Substitutions in a minibinder against a Vibrio HPt domain-containing protein

The target was an HPt domain-containing protein from Vibrio, or possibly one domain of it.

Target sequence: MLKAFYSLFTKKQINTVQHKEVIAVPEPLIDHTTVQQIISDTSVEVLPILIDSYLEESQQRITIMAKAAKDKDYSTLEFESHTLAGTSLAIGVCALGKLAKTIELECQNKQYANALQNAELLTNLALESQSALQSLKDEL

Starting binder sequence: NEALKRKFQEYYEEFEENLHEFHSFGDILHYFYYFMRQIKKEPAGVPKKEINEEGVIFLKRILARLYQ

Computed backbone of the complex, before any changes:
Amino acid sequence: MLKAFYSLFTKKQINTVQHKEVIAVPEPLIDHTTVQQIISDTSVEVLPILIDSYLEESQQRITIMAKAAKDKDYSTLEFESHTLAGTSLAIGVCALGKLAKTIELECQNKQYANALQNAELLTNLALESQSALQSLKDEL
Amino acid sequence: NEALKRKFQEYYEEFEENLHEFHSFGDILHYFYYFMRQIKKEPAGVPKKEINEEGVIFLKRILARLYQ
């Protein structure tokens, strides 16, 4: 059902894009397919608990990453980005997880200017992502 | 269901023996995810509500232990 709905949705958008470059569609903050998989494999009753734990840990980690970026501590930034990416993608916080993965890879490749520039985006994206996840929890 | 509670206690004991391998929320989620999947594969006739209730207790327990 969800797959068929998604296919219909994308066909409706075909008429607006004829360019090789992808239209700047807002990247989703939450991957609902991942959320549904968690519910299916565990239960809906555990999801609020997982969300609360993620919200607390991710906030602490964002604070550490912001300081590491300010201090140009690329070892800490890389390590914390790796962990934020893994935890975010695991619960379906996909936009933040992808940004964190990008920062991790930039640190690994010694692309430090790019890593710092992307780290500047963390706080606002994290706030948006955490708000979206809180809203999801409230609807449970 | 005492068998269900015993199984979750066995999972908790394994978690505690290997606590040094758990560093983040993701590790907890991965661990919890696989054990809930294993329990739900069993055709034991335990009501889903009871499995979910014990799962909540277990999850709270391992989260509390990790973040002490």
């Amino acid at each position: 059902m969800l797959k068929a709905f998604y296919s219909l949705f994308t066909k409706k958008q075909i008429n607006t894009v004829q360019h090789k470059e992808v239209i700047a569609v807002p990247e989703p903050l939450i991957d609902h397919t991942t959320v549904q998989q968690i519910i299916s494999d565990t239960s809906v009753e555990v999801l609020p608990i997982l969300i609360d734990s993620y919200l607390e840990e991710s906030q602490q980690r964002i604070t550490i990453m912001a300081k590491a970026a300010k201090d140009k501590d690329y070892s800490t930034l890389e390590f914390e980005s790796h962990t934020l990416a893994g935890t975010s993608l695991a619960i379906g916080v996909c936009a933040l997880g992808k940004l964190a993965k990008t920062i991790e890879l930039e640190c690994q490749n010694k692309q430090y200017a790019n890593a710092l520039q992307n780290a500047e985006l963390l706080t606002n994206l994290a706030l948006e992502s955490q708000s979206a996840l809180q809203s999801l929890k409230d609807e449970l | 269901n005492e068998a269900l509670k015993r199984k979750f206690q066995e999972y908790y004991e394994e978690f505690e023996e290997n606590l040094h391998e758990f560093h983040s929320f993701g590790d907890i989620l991965h661990y919890f995810y696989y054990f809930m999947r294993q329990i739900k594969k069993e055709p034991a006739g335990v009501p889903k509500k009871e499995i979910n209730e014990e799962g909540v207790i277990f999850l709270k327990r391992i989260l509390a232990r990790l973040y002490q």

All structures and outcomes described here came from computational prediction, and none was measured in an experiment.

K60→Q, in helix 3 of the binder, weakened predicted binding relative to the starting design, which served as the first template. K60 had rested against target I49, probably through the hydrocarbon part of its side chain. The mutant could not be placed reliably on the target, so it was only an inference that the shorter glutamine covered I49 less well.

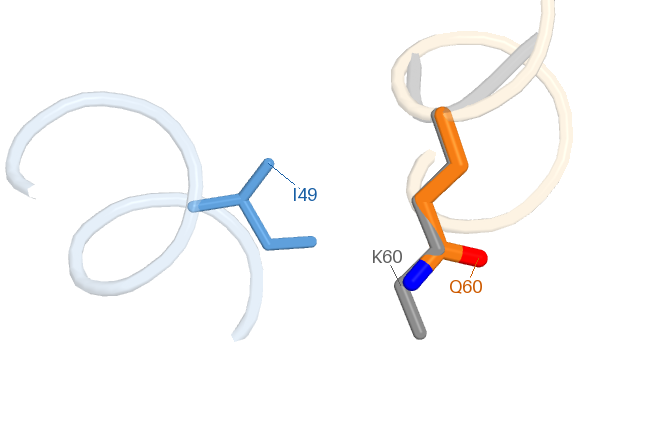
K60→Q laid onto the template's pose, with the old side chain in gray, the new one in orange and target I49 in blue. Only one of the repeated predictions is pictured each time, with dashes for its possible hydrogen bonds; the description keeps to bonds found in a majority of the models.

The V56→W mutant was assessed, and the predicted verdict was strongly detrimental. In the template, V56 of helix 3 lay against target E45 and I49. Tryptophan left the binder without a dependable pose, which suggested that its broad, rigid ring did not fit where the small valine had been.

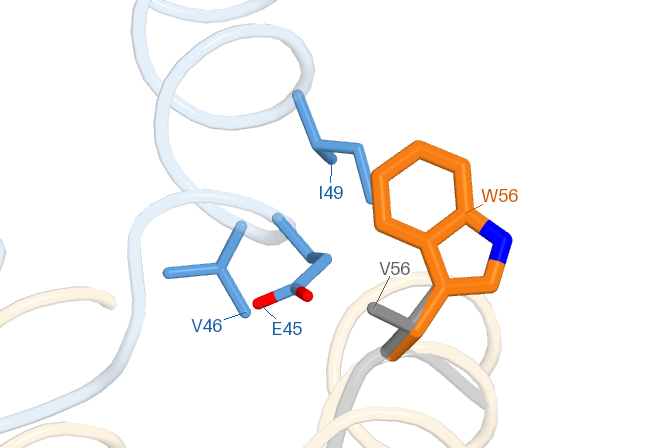
V56→W overlaid on the template's pose, near target E45, V46 and I49.

As far as modelled binding went, N52→Y was detrimental. Binder N52, also in helix 3, had touched S43 in a loop of the target. An aromatic ring may have been too bulky beside that loop, although the mutant's placement was too uncertain to show a clash.

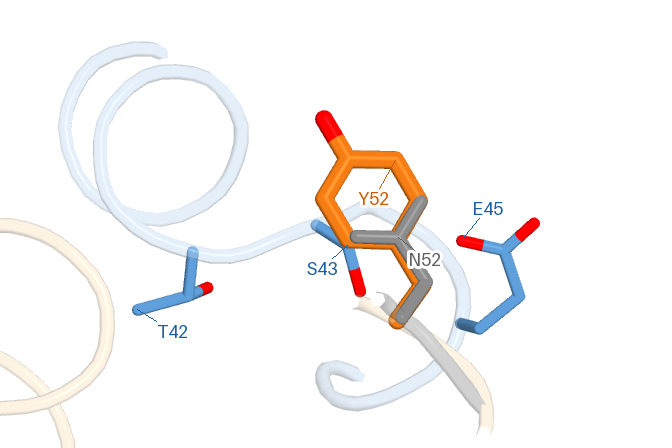
N52→Y in the template's pose, with target T42, S43 and E45.

K60→L in the binder greatly weakened predicted binding. Leucine might have seemed a natural partner for target I49, which the lysine had contacted, yet no trustworthy complex emerged. Since both a polar and a hydrophobic replacement had lost ground, lysine's reach or its positive charge probably mattered.

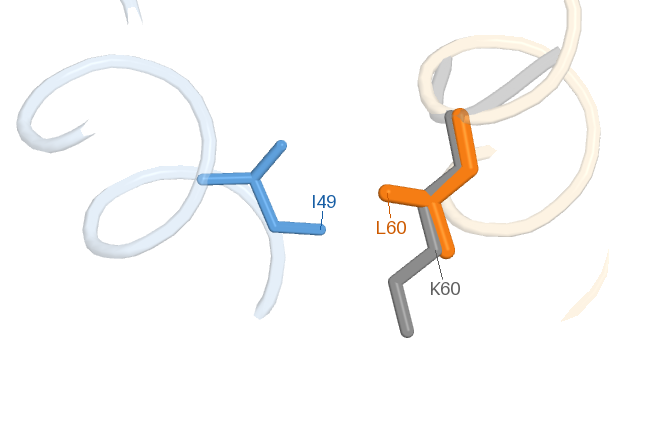
K60→L superimposed on the template's pose beside target I49.

For the M36→Y mutant, the computed verdict was detrimental. M36, in binder helix 2, had leaned on target T42, and the tyrosine's contacts could not be established. A flexible methionine can mould itself around a threonine, which a flat ring may have been unable to do.

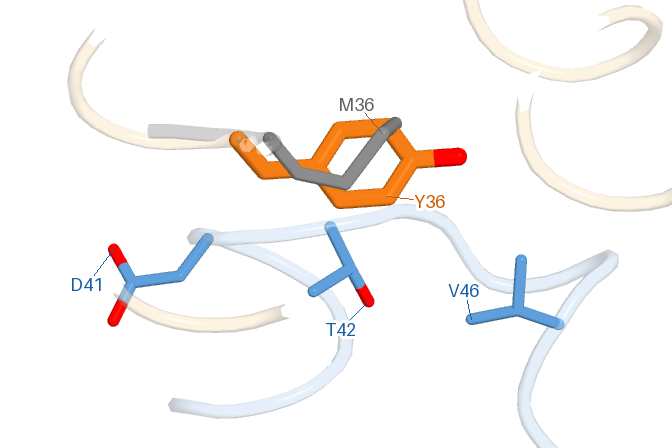
M36→Y laid onto the template's pose, with target D41, T42 and V46.

In terms of expected binding, F25→Y was harmful. F25 of binder helix 2 sat among target L50, S53, Y54, T87 and I91, while its backbone formed a hydrogen bond with target E57. The mutant's pose was unresolved, but the only addition was a hydroxyl, which is plausibly costly to bury in such a largely nonpolar pocket. The starting design remained the template.

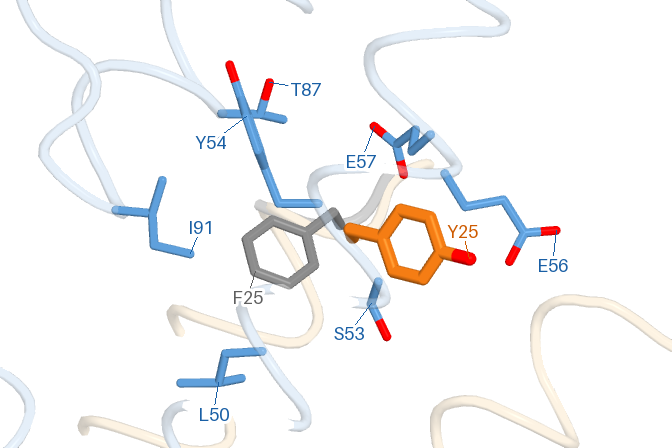
F25→Y in the template's pose, among target L50, S53, Y54, E56, E57, T87 and I91.

V56→R in the binder greatly strengthened predicted binding, and this mutant became the template. Where valine had met target E45 and I49, arginine lay along target V46 and I49. Its long, flexible stem may have followed this hydrophobic surface in a way that tryptophan could not. The positive charge may also have suited the acidic neighbourhood, although no salt bridge to target E45 was seen.

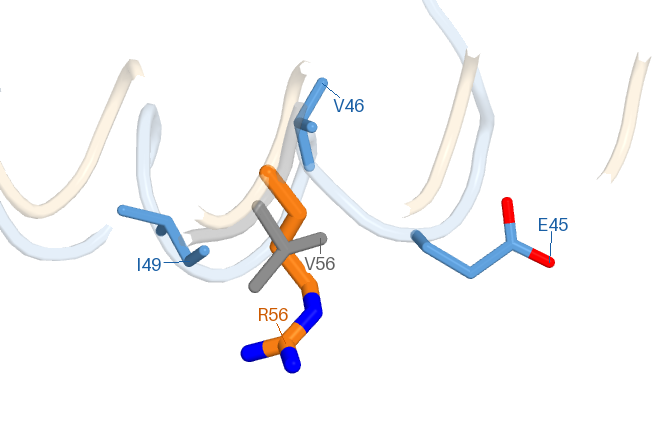
V56→R beside target E45, V46 and I49.

The N52→Q mutant, built on the new template, was judged detrimental in the prediction. Glutamine kept the contact with target S43 and added a hydrogen bond to the backbone of target T42. Binder K40 also gained a hydrogen bond to the backbone of target S40 and a contact with target D41. These additions did not explain the poorer result, and N52 was retained.

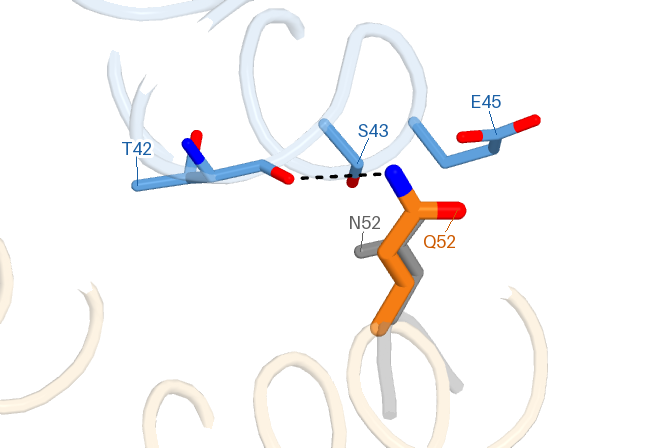
N52→Q with target T42, S43 and E45.

For predicted binding, L59→W was severely detrimental. From binder helix 3, L59 had nestled against the hydrophobic patch formed by target V46, I49 and L50. No reliable arrangement was found with tryptophan, possibly because the leucine already filled the available space and a larger group held the helices apart.

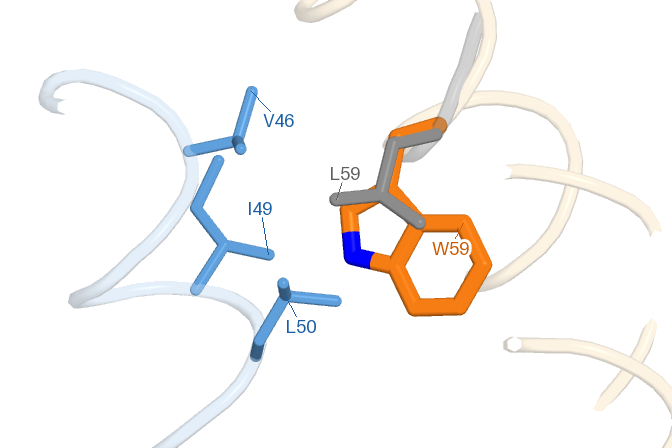
L59→W overlaid on the template's pose, facing target V46, I49 and L50.

M36→H in the binder sharply weakened computed binding. Methionine's contact with target T42 gave way to a complex too uncertain to interpret. Histidine and tyrosine had now both fared worse here, consistent with a preference for a pliable, nonpolar chain over a ring carrying polar atoms.

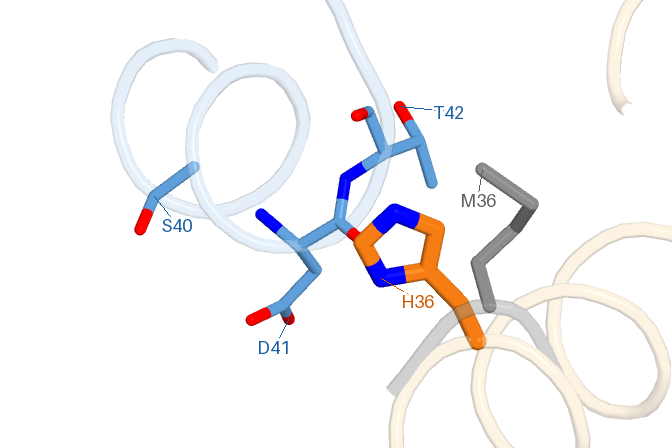
M36→H laid onto the template's pose, near target S40, D41 and T42.

The L29→H mutant received a strongly unfavourable predicted verdict. In the template, L29 of helix 2 touched target L50, A90 and I91, whereas histidine reached only L50. The binder also shifted, and its R37 lost a salt bridge with target D41. A polar ring in this hydrophobic site appeared to unsettle the interface beyond its immediate neighbours.

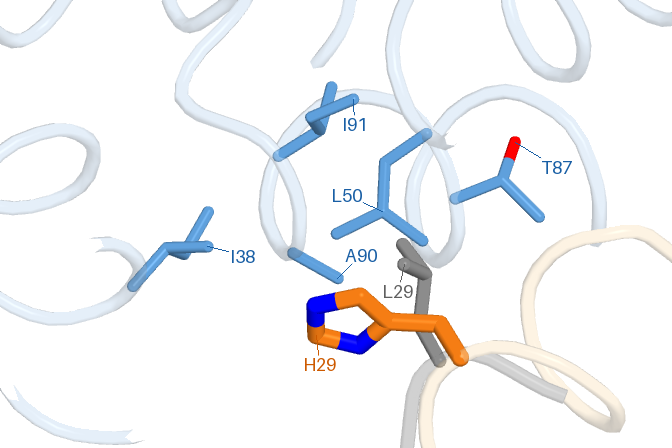
L29→H among target I38, L50, T87, A90 and I91.

As far as predicted binding went, S24→L was highly detrimental. S24, in the binder loop just before helix 2, had only grazed target E57, R61, T83 and T87, and the mutant had no well-defined placement. Leucine may have been too large and greasy for these polar surroundings. Serine also often caps the start of a helix, so an effect on the binder's own fold was possible.

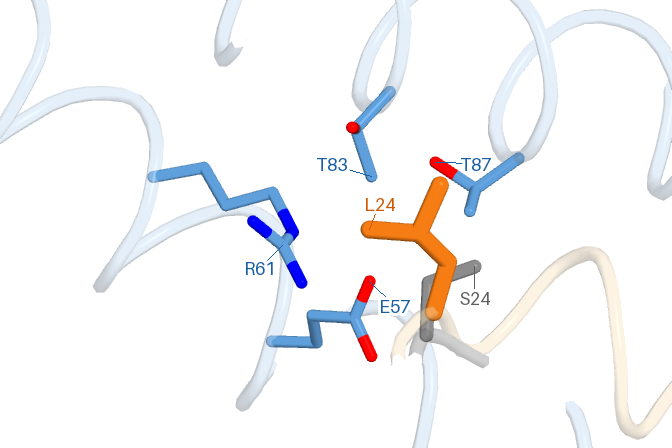
S24→L in the template's pose, with target E57, R61, T83 and T87.

Y33→R, in helix 2 of the binder, greatly strengthened modelled binding. The template's tyrosine had lain against target I38 and T42. Arginine kept the I38 contact, settled against target D41 and formed a salt bridge with it. Elsewhere, binder S24 gained a hydrogen bond to target T87, binder L29 reached target I38, and binder Y67 came to rest on target E57. Pairing with the aspartate while still covering the isoleucine was the likeliest source of the gain. This mutant, carrying R33 and R56, became the template.

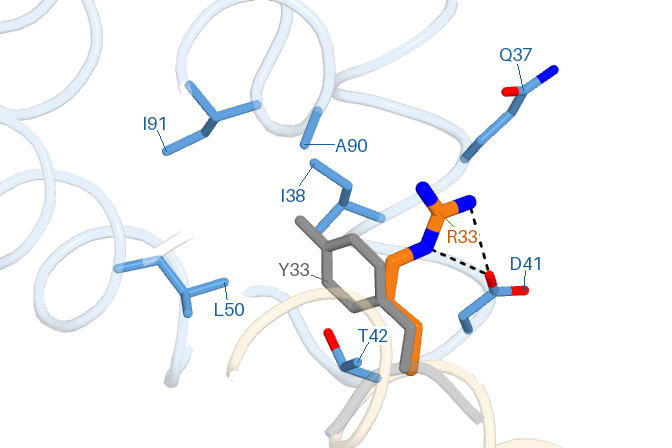
Y33→R with target Q37, I38, D41, T42, L50, A90 and I91.

The L29→W mutant was evaluated, and the computed verdict was strongly detrimental. Leucine had contacted target I38, L50, A90 and I91. Tryptophan exchanged I91 for target T42 and made a hydrogen bond to the backbone of A90. However, binder S24 and G26 lost their hydrogen bonds to target T87, and binder R33 came away from target I38. The large ring seemed to make its own contacts at the expense of its neighbours'.

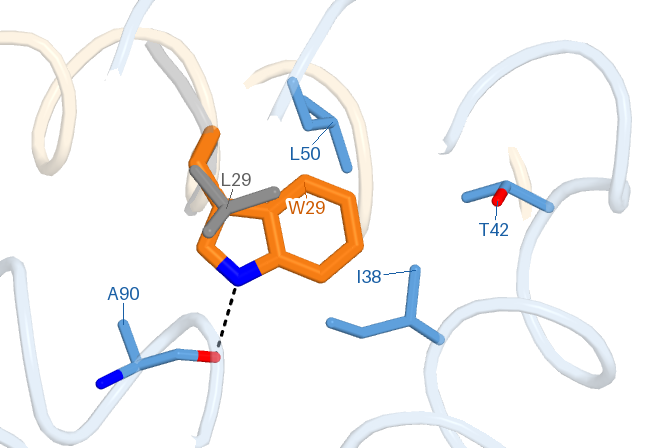
L29→W near target I38, T42, L50 and A90, with the template laid onto the mutant's pose.

With respect to predicted binding, F25→Y was detrimental on this template too. This time the contacts could be read: tyrosine preserved those of phenylalanine and added a hydrogen bond to the backbone of target L50. Binder F22 and Y34 also picked up target F5 and A4, respectively. Against that, the hydrogen bonds from the backbone of binder H23 to target R61 and from binder S24 to target T87 disappeared. Accommodating the hydroxyl may have disturbed the adjacent binder loop, and F25 stayed.

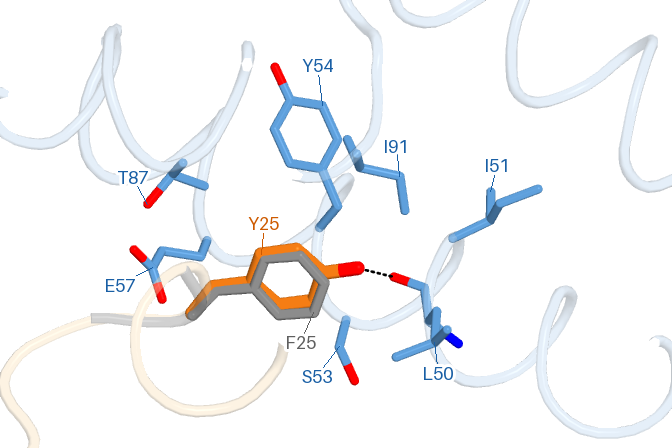
F25→Y among target L50, I51, S53, Y54, E57, T87 and I91, with the template laid onto the mutant's pose.

F35→V and L66→F, made together in the binder, strengthened predicted binding, and both were carried into the template. Position 35 in helix 2 had no consistent contact with the target before or after. Position 66 in helix 3 went from no consistent contact to a glancing one with target E57. Meanwhile, binder S24 lost its hydrogen bond to target T87, and binder F25 lost its contact with the same residue. The contacts did not account for the improvement, and neither substitution could be credited alone.

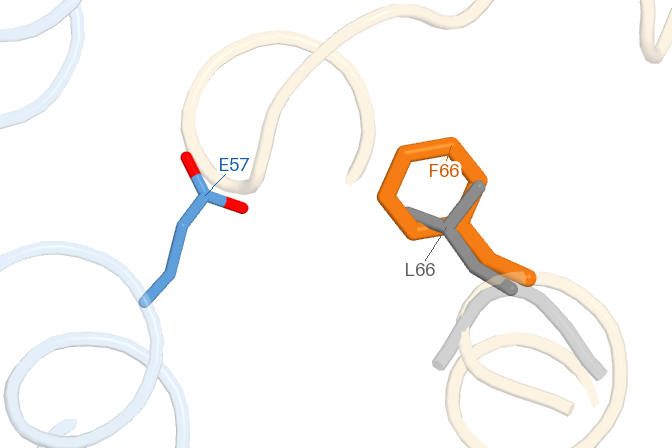
L66→F beside target E57.

For the H30→E mutant, the predicted verdict was inconsequential. At this position in binder helix 2, histidine and glutamate alike only brushed target A90. The site probably lay too far out on the rim for the added charge to matter, and the template kept H30.

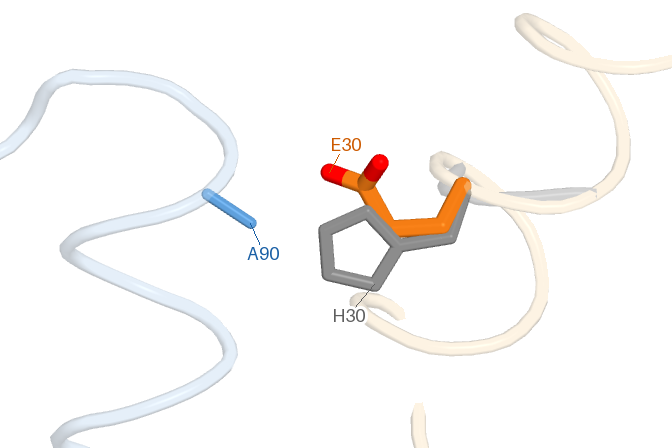
H30→E beside target A90.

The best design in the series combined Y33→R, F35→V, V56→R and L66→F. It ranked far above the starting design in predicted binding, and its interface was modelled with confidence.

Final binder sequence: NEALKRKFQEYYEEFEENLHEFHSFGDILHYFRYVMRQIKKEPAGVPKKEINEEGRIFLKRILARFYQ

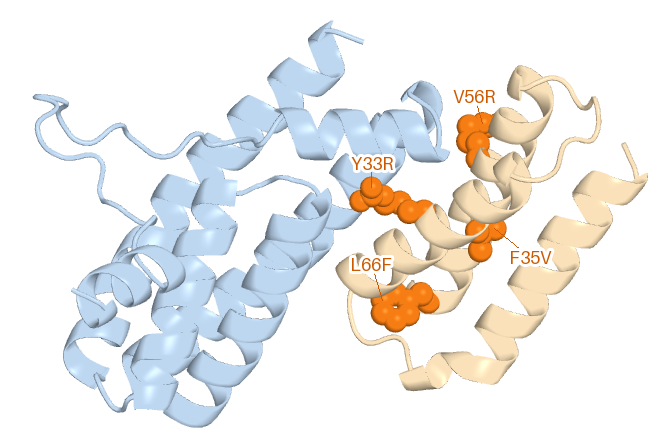
The whole final complex, with the target in pale blue, the binder in pale orange and the side chains that differ from the start as orange spheres.

Taken together, the predictions favoured a closely fitted hydrophobic centre, presented by binder helices 2 and 3. They preferred phenylalanine at binder position 25, against target L50, S53, Y54 and I91, and leucine at position 29, against target I38, L50, A90 and I91. Leucine was also preferred at binder position 59, over target V46, I49 and L50, as was methionine at position 36, on target T42. Binder F32 and L63 extended this surface but were not varied.

Around that centre, the predictions favoured long, flexible, positively charged side chains. Binder R33 and R37 formed salt bridges with target D41, binder R56 covered target V46 and I49, and binder K60 also lay on I49. Small polar residues were preferred at binder positions 24 and 52. Hydrogen bonds lined the edges, running from the binder backbone at H23, F25 and G26 to target R61, E57 and T87, respectively, from binder Y67 to target E57, and from binder K40 to the backbone of target T42.

The predictions disfavoured tryptophan at binder positions 29, 56 and 59, histidine at 29 and 36, and tyrosine at 25, 36 and 52. They also went against larger residues at 24 and 52 and shorter, uncharged ones at 60. An extra hydrogen bond was not enough to justify a substitution, since mutants at binder positions 25, 29 and 52 each gained one and were still predicted to bind less well.